# Reading an antibody interface with a DUF1876 protein

The target is a DUF1876 domain-containing protein from Streptomycetaceae, and the sequence here may be just one domain of it. The binding site covers a stretch of beta sheet, a connecting loop and one side of a helix.

Target sequence: MTSPTIPAPLQAKRWSLTIDLFEEGDDTRAHAVLETAERTLEGNGSSHRNPHDLAIADIGDEYAAGRALIELGRQLLRAGMVDAAAEEDGRFG

The binder is an antibody Fv. Its residues are labelled HC (heavy chain) or LC (light chain) and numbered sequentially along each chain; unlabelled residues belong to the target.

Starting design: VH: QVQLVQSGAEVKKPGSSVKVSCKASGGTFSDYVVHWVRQAPGQGLEWIGRINPFFGTINYNQKFKGRATITADKSTSTAYMELSSLRSEDTAVYYCARKDLFSYEGLDYWGQGTLVTVSS VL: QIQLTQSPSSLSASVGDRVTITCSASSSVFQLYWYQQKPGKAPKAWIYYASNLASGVPSRFSGSGSGTDYTLTISSLQPEDFATYYCQQGFNFPWTFGGGTKVEIK

Co-folded model of the target and the binder:
Amino acid sequence: MTSPTIPAPLQAKRWSLTIDLFEEGDDTRAHAVLETAERTLEGNGSSHRNPHDLAIADIGDEYAAGRALIELGRQLLRAGMVDAAAEEDGRFG
Amino acid sequence: QVQLVQSGAEVKKPGSSVKVSCKASGGTFSDYVVHWVRQAPGQGLEWIGRINPFFGTINYNQKFKGRATITADKSTSTAYMELSSLRSEDTAVYYCARKDLFSYEGLDYWGQGTLVTVSS
Amino acid sequence: QIQLTQSPSSLSASVGDRVTITCSASSSVFQLYWYQQKPGKAPKAWIYYASNLASGVPSRFSGSGSGTDYTLTISSLQPEDFATYYCQQGFNFPWTFGGGTKVEIK
Repeated sequence: MTSPTIPAPLQAKRWSLTIDLFEEGDDTRAHAVLETAERTLEGNGSSHRNPHDLAIADIGDEYAAGRALIELGRQLLRAGMVDAAAEEDGRFG
Repeated sequence: QVQLVQSGAEVKKPGSSVKVSCKASGGTFSDYVVHWVRQAPGQGLEWIGRINPFFGTINYNQKFKGRATITADKSTSTAYMELSSLRSEDTAVYYCARKDLFSYEGLDYWGQGTLVTVSS
Repeated sequence: QIQLTQSPSSLSASVGDRVTITCSASSSVFQLYWYQQKPGKAPKAWIYYASNLASGVPSRFSGSGSGTDYTLTISSLQPEDFATYYCQQGFNFPWTFGGGTKVEIK
């Protein structure tokens, strides 16, 4: 027996994400910041241009930013696990 | 090196307001997030709030919401914290603090502190 | 809001002693910091994410813990280590500090 499902109203949240890139010589560093209503989470990444690979296009920005976003993603998943543990503790006191 | 220089000590009467400034100088990251923390004499540390000037976001400790106003002026690299309806319990050293952008070390840079004394 | 309870509130110890300070959170966190503060000075970042030493912190300091229970340990207390130590959670707004532990040298 199936009941009709009334679509829930759209529930929208907006998170803010910024990635800043800093180049110094052959090094690029990236800093990613995610802001939510409850917290801020960060991830850092870096890349180093090898001088012996000068014929290769410099993609330091993408590698640094990608690594920062992966680290931020890990922190976000960790926050989710911590939130789940805290909710479970609150249910049992 | 990033330095945070705060405005000077103030003596205030109950019911008035105080506005503390925090100017950042030096370093590449001088206009990022600023936190405000206070410490009453002989007491512990208490977080008031923070401002992120890039997102335009501000978060307050609920204890101070309605009385604290945190602002920033990116053109002068200066953050401000204003506390209104002052009471004797607001007597404290008020600190501004920042973290190094690429560091996970917490609040690495602190101003020298601004003593605000509220006396009747 | 997440409350942090430090223990003890103060202690006295001799140079060379092993000192342990605890911080208990009212719910699970992972962005747990420690700060050192000397009288008349601003706090200094000391330990981040429970167990990592901030730049310039002597190796006699260590941190441990997860979830709700955290410790700061000084393996051999030195005269320059007397200070007040605060834990702080940066996991959820509002950020909160523990009440502090004052370490005094006998």

Every structure and outcome here is computed, not measured. Each trial is compared with the reference, the best design so far.

## Trial 1: LC position 30

We begin with isoleucine in place of LC Phe30, which rests against Arg78 and Ala79 on the target's helix. The predicted interaction gains strength over the starting design, and this variant becomes the reference.

Isoleucine keeps Arg78 and trades Ala79 for Val82, while LC Tyr49 gains a hydrogen bond to Glu42. A compact, branched side chain may fit the helix better than a ring.

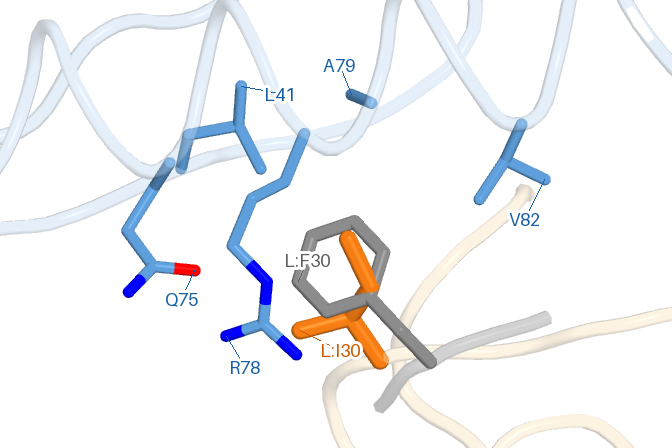
Isoleucine (orange) in place of LC Phe30 (gray), with target residues including Arg78, Ala79 and Val82 in blue. Here and below, any dashes link polar atoms that lie close in one sampled model; only those that persist from model to model count as bonds in the text.

## Trial 2: HC positions 55 and 103

This trial puts leucine in place of HC Phe55 and threonine in place of HC Ser103. The phenylalanine covers Ser16, Leu17, Thr18 and Glu35; the serine grazes His31 and Glu42. The model suggests that the pair leaves affinity higher than before, so both carry forward.

Leucine retains Ser16 and Glu35, and threonine brushes Glu42 and Asn44. These contacts do not explain the gain, and neither substitution can be credited alone.

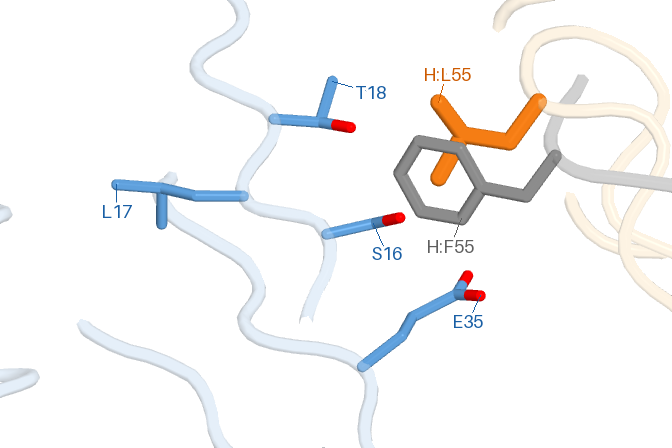
Leucine in place of HC Phe55, beside target Ser16, Leu17, Thr18 and Glu35.

## Trial 3: LC position 91

Next comes tyrosine in place of LC Phe91, which nestles against Arg39, Ala79 and Val82 while its backbone hydrogen-bonds to Arg39. Predicted binding is worse than that of the reference.

Tyrosine keeps those contacts and adds hydrogen bonds to Asp83 and the Ala79 backbone, but LC Gln31 loses its bond to Thr40. The new bonds may not repay the cost of stripping water from the hydroxyl.

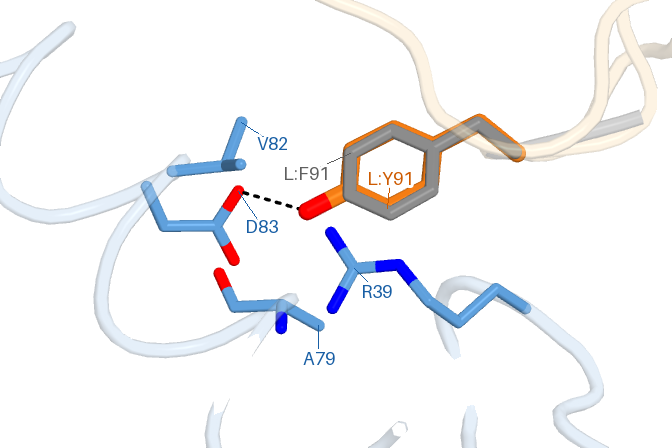
Tyrosine in place of LC Phe91, with target Arg39, Ala79, Val82 and Asp83.

## Trial 4: HC position 101 and LC position 91

Here we have asparagine in place of HC Leu101, whose backbone bonds to His31, and valine in place of LC Phe91, the ring between loop and helix. The modelled interaction loses a great deal of strength against the reference.

No reliable bound structure emerges, and this trial alone cannot apportion the blame.

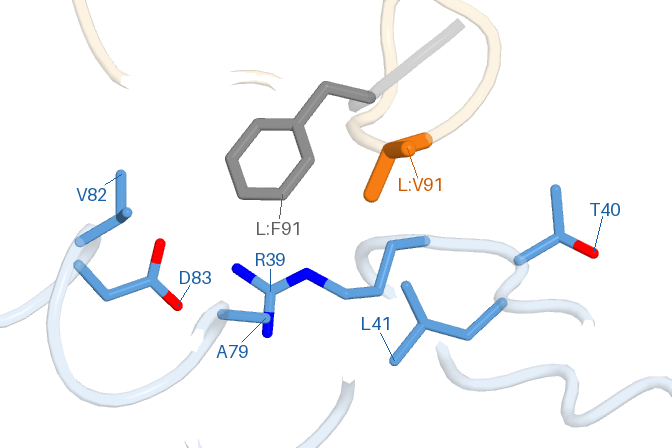
Valine in place of LC Phe91, near target Arg39, Leu41, Ala79 and Val82.

## Trial 5: HC position 99

The substitution is glycine in place of HC Lys99, which forms a salt bridge with Glu42. The model suggests that this leaves affinity far lower than before.

The binder's placement becomes uncertain. Glycine cannot pair with the acid, and its flexibility may also loosen the CDR-H3 loop.

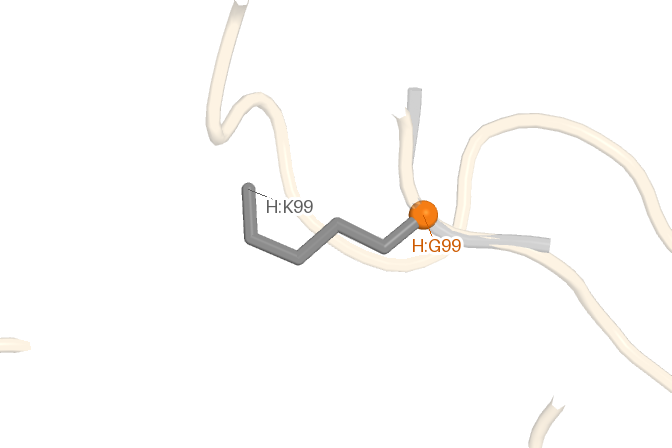
Glycine in place of HC Lys99, with the earlier binder overlaid on the new pose and no target residue close enough to draw.

## Trial 6: HC position 103

This variant has methionine in place of HC Thr103, which sits lightly against Glu42 and Asn44. Computed binding is far worse than that of the reference.

There is no trustworthy structure to inspect, but a long, greasy side chain may be hard to accommodate on this polar patch.

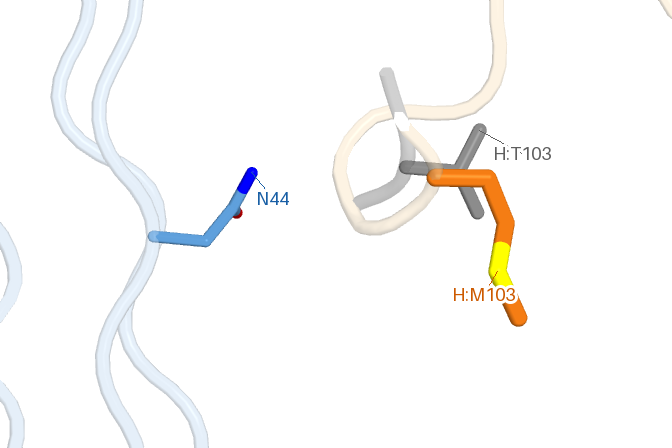
Methionine in place of HC Thr103, next to target Asn44.

## Trial 7: LC position 92

Now consider valine in place of LC Asn92, a hydrogen-bond partner of Arg39. The predicted interaction weakens sharply against the reference.

The model cannot settle on a docking arrangement. Valine's side chain cannot hydrogen-bond, which plausibly deprives the arginine of a partner.

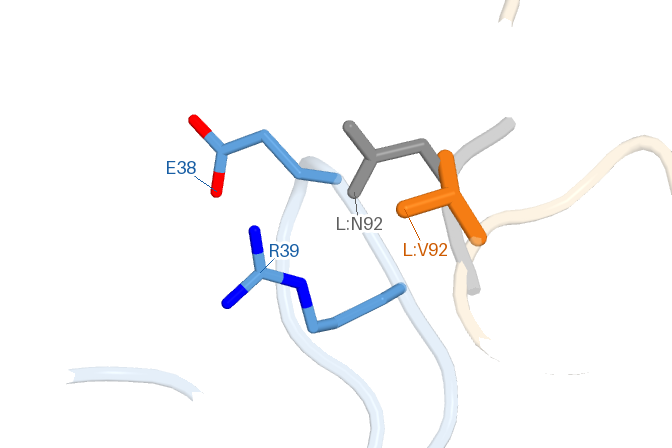
Valine in place of LC Asn92, with target Glu38 and Arg39.

## Trial 8: LC position 91

This trial puts glutamate in place of LC Phe91, which touches positively charged Arg39 as well as Ala79 and Val82. The model puts affinity far lower than before.

The complex is too uncertain to read. Any attraction to Arg39 is probably outweighed by losing the ring and setting a charge against nonpolar helix residues.

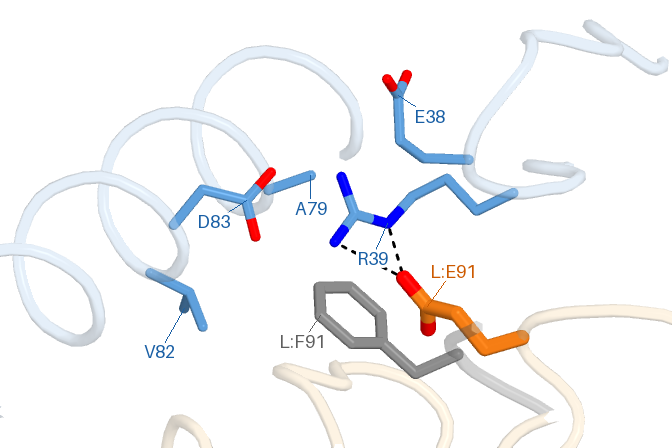
Glutamate in place of LC Phe91, among target Arg39, Ala79, Val82 and Asp83.

## Trial 9: HC position 99

Next is arginine in place of HC Lys99, the salt-bridge partner of Glu42. Binding is predicted to be worse than that of the reference.

The bridge survives, but its surroundings shift: HC Phe102 gains backbone bonds to Arg29 and His31, while HC Tyr104 loses its contact with Gly43 and its bond to the Asn44 backbone. Side-chain shape seems to matter here alongside charge.

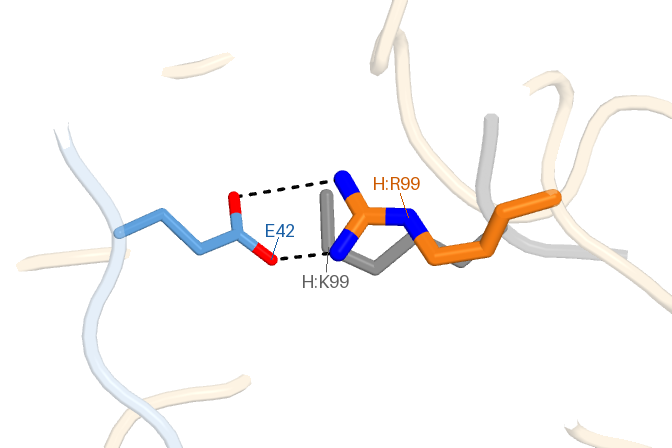
Arginine in place of HC Lys99, with target Glu42.

## Trial 10: LC position 31

The substitution is asparagine in place of LC Gln31, which hydrogen-bonds to the backbone of Thr40. The computed interaction loses much of its strength against the reference.

No dependable pose results. Asparagine offers the same amide on a chain one carbon shorter, so it may simply fail to reach.

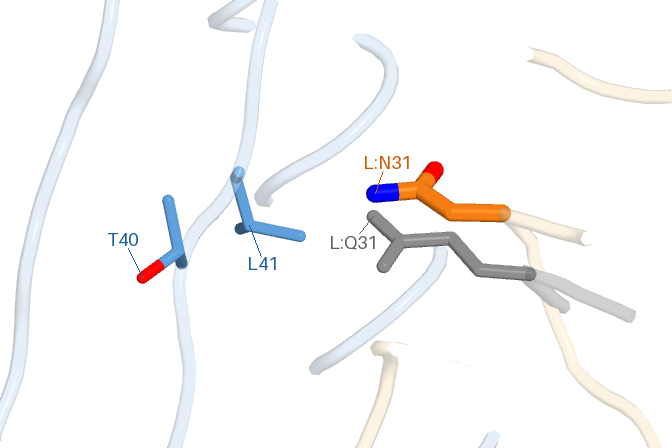
Asparagine in place of LC Gln31, beside target Thr40 and Leu41.

## Trial 11: LC position 28

Here we have tyrosine in place of LC Ser28, which only skims Val82. The model suggests that this leaves affinity much lower than before.

The binding geometry is unresolved, though a large ring could plausibly crowd the helix.

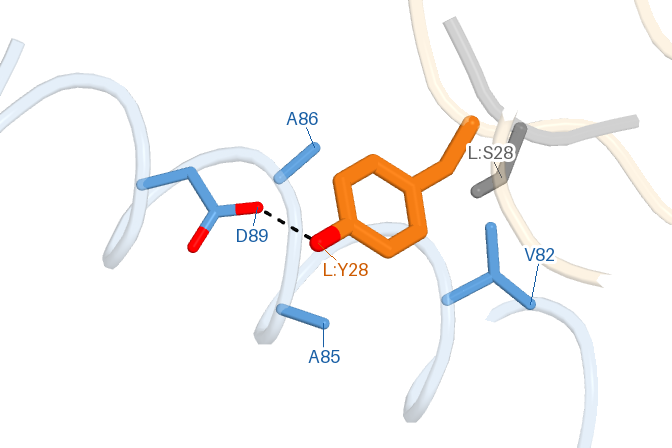
Tyrosine in place of LC Ser28, near target Val82, Ala85, Ala86 and Asp89.

## Trial 12: HC position 104

This variant has serine in place of HC Tyr104, which lies across Glu42, Gly43 and Asn44 and bonds to the Asn44 backbone. Predicted binding is on par with that of the reference, which keeps its tyrosine.

Serine hydrogen-bonds to His31 and Glu42, and HC Leu101 picks up Phe22. These contacts may offset the missing ring.

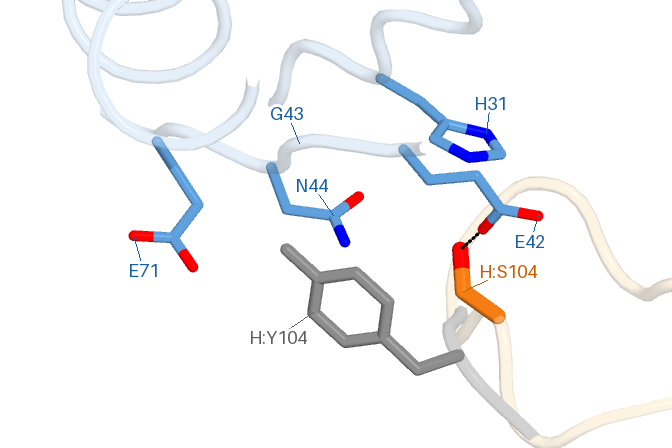
Serine in place of HC Tyr104, with target His31, Glu42, Gly43 and Asn44.

## Trial 13: LC position 91

Valine in place of LC Phe91 now appears alone, replacing the ring that meets Arg39, Ala79 and Val82. The modelled interaction is far weaker than the reference's.

No convincing pose emerges; valine is probably too short to span loop and helix. This substitution could account for trial 4 by itself, leaving the effect of HC Asn101 unknown.

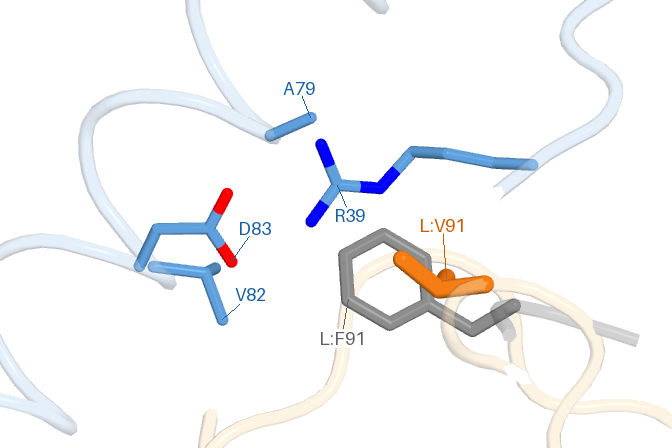
Valine in place of LC Phe91, with target Arg39, Ala79, Val82 and Asp83.

## Trial 14: HC positions 57 and 104

This trial combines valine in place of HC Thr57, which hydrogen-bonds to Glu35, with phenylalanine in place of HC Tyr104, which covers Glu42 through Asn44 and bonds to the latter's backbone. The model suggests that the pair leaves affinity far lower than before.

Valine makes no lasting target contact, while phenylalanine leans on His31 and Asn44. Each substitution removes a hydroxyl and its hydrogen bond, a likely cost, but their effects cannot be separated.

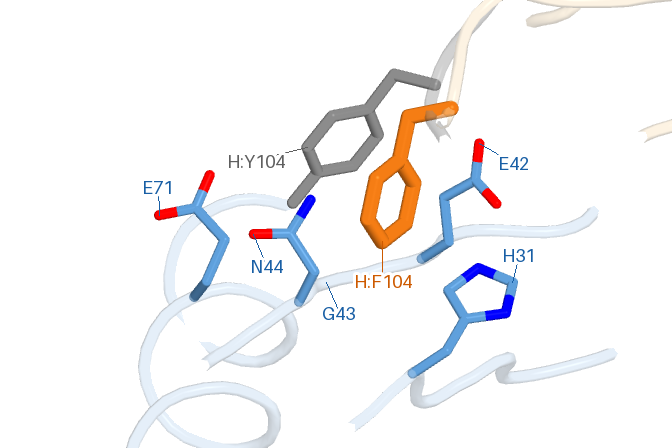
Phenylalanine in place of HC Tyr104, near target His31, Glu42, Gly43 and Asn44.

## Trial 15: LC position 92

Next comes leucine in place of LC Asn92, whose amide bonds to Arg39. Binding is expected to be far worse than that of the reference.

As with valine, the pose is uncertain. Two differently shaped nonpolar residues fare alike, which points to the missing polar group.

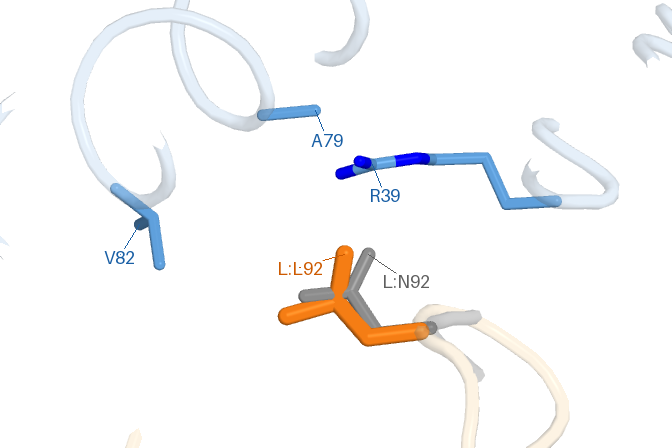
Leucine in place of LC Asn92, with the earlier binder overlaid on the new pose near target Arg39, Ala79 and Val82.

## Trial 16: HC position 101

The substitution is arginine in place of HC Leu101, which bonds to His31 through its backbone. The predicted interaction gains strength over the reference, and the arginine is kept.

It forms a salt bridge with Asp20, while the backbones of HC Phe102 and HC Thr103 bond to Arg29 and His31, respectively. Charge pairing and a better-seated loop probably outweigh the packing lost elsewhere at Thr18 and Val82.

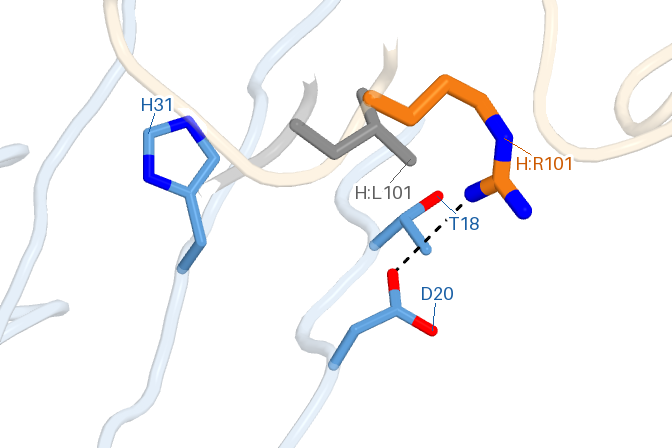
Arginine in place of HC Leu101, with target Thr18, Asp20 and His31.

## What this target wants

The trial 16 variant ranks highest, with predicted binding far better than the start's and a confidently modelled interface. It carries LC Ile30, HC Leu55, HC Arg101 and HC Thr103.

Final design: VH: QVQLVQSGAEVKKPGSSVKVSCKASGGTFSDYVVHWVRQAPGQGLEWIGRINPFLGTINYNQKFKGRATITADKSTSTAYMELSSLRSEDTAVYYCARKDRFTYEGLDYWGQGTLVTVSS VL: QIQLTQSPSSLSASVGDRVTITCSASSSVIQLYWYQQKPGKAPKAWIYYASNLASGVPSRFSGSGSGTDYTLTISSLQPEDFATYYCQQGFNFPWTFGGGTKVEIK

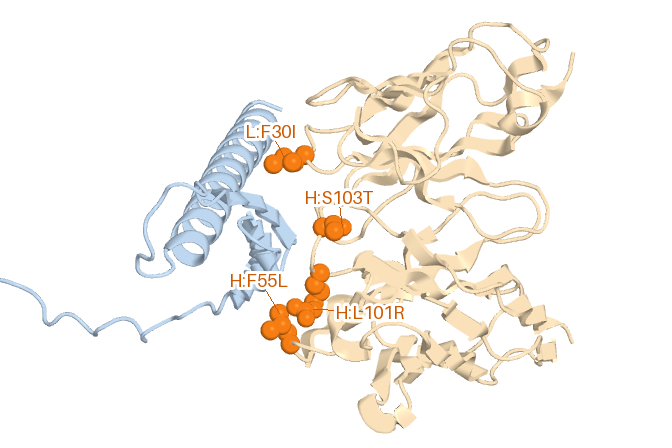
The final complex, with the target pale blue, the binder pale orange and side chains that differ from the start as orange spheres.

Along the strands, the predictions favor positive partners for the target's acids: arginine at HC 101 for Asp20, and specifically lysine at HC 99 for Glu42. HC Arg50, HC Asn52 and HC Thr57 supply polar partners for Glu35, and HC Phe102 rests on Phe22. Leucine at HC 55 and threonine at HC 103 are favored as a pair, while HC 104 accepts tyrosine or serine.

At the loop and helix, they favor phenylalanine at LC 91 and isoleucine at LC 30 for packing. The preferred hydrogen-bond partners are asparagine at LC 92 for Arg39 and glutamine at LC 31 for the Thr40 backbone.

The predictions argue against bulky replacements at lightly touching positions, such as tyrosine at LC 28 or methionine at HC 103, against nonpolar residues at LC 92, and against a small or acidic residue at LC 91. Even conservative substitutions deserve caution: at LC 31, LC 91 and HC 99, a close chemical relative lowers predicted affinity.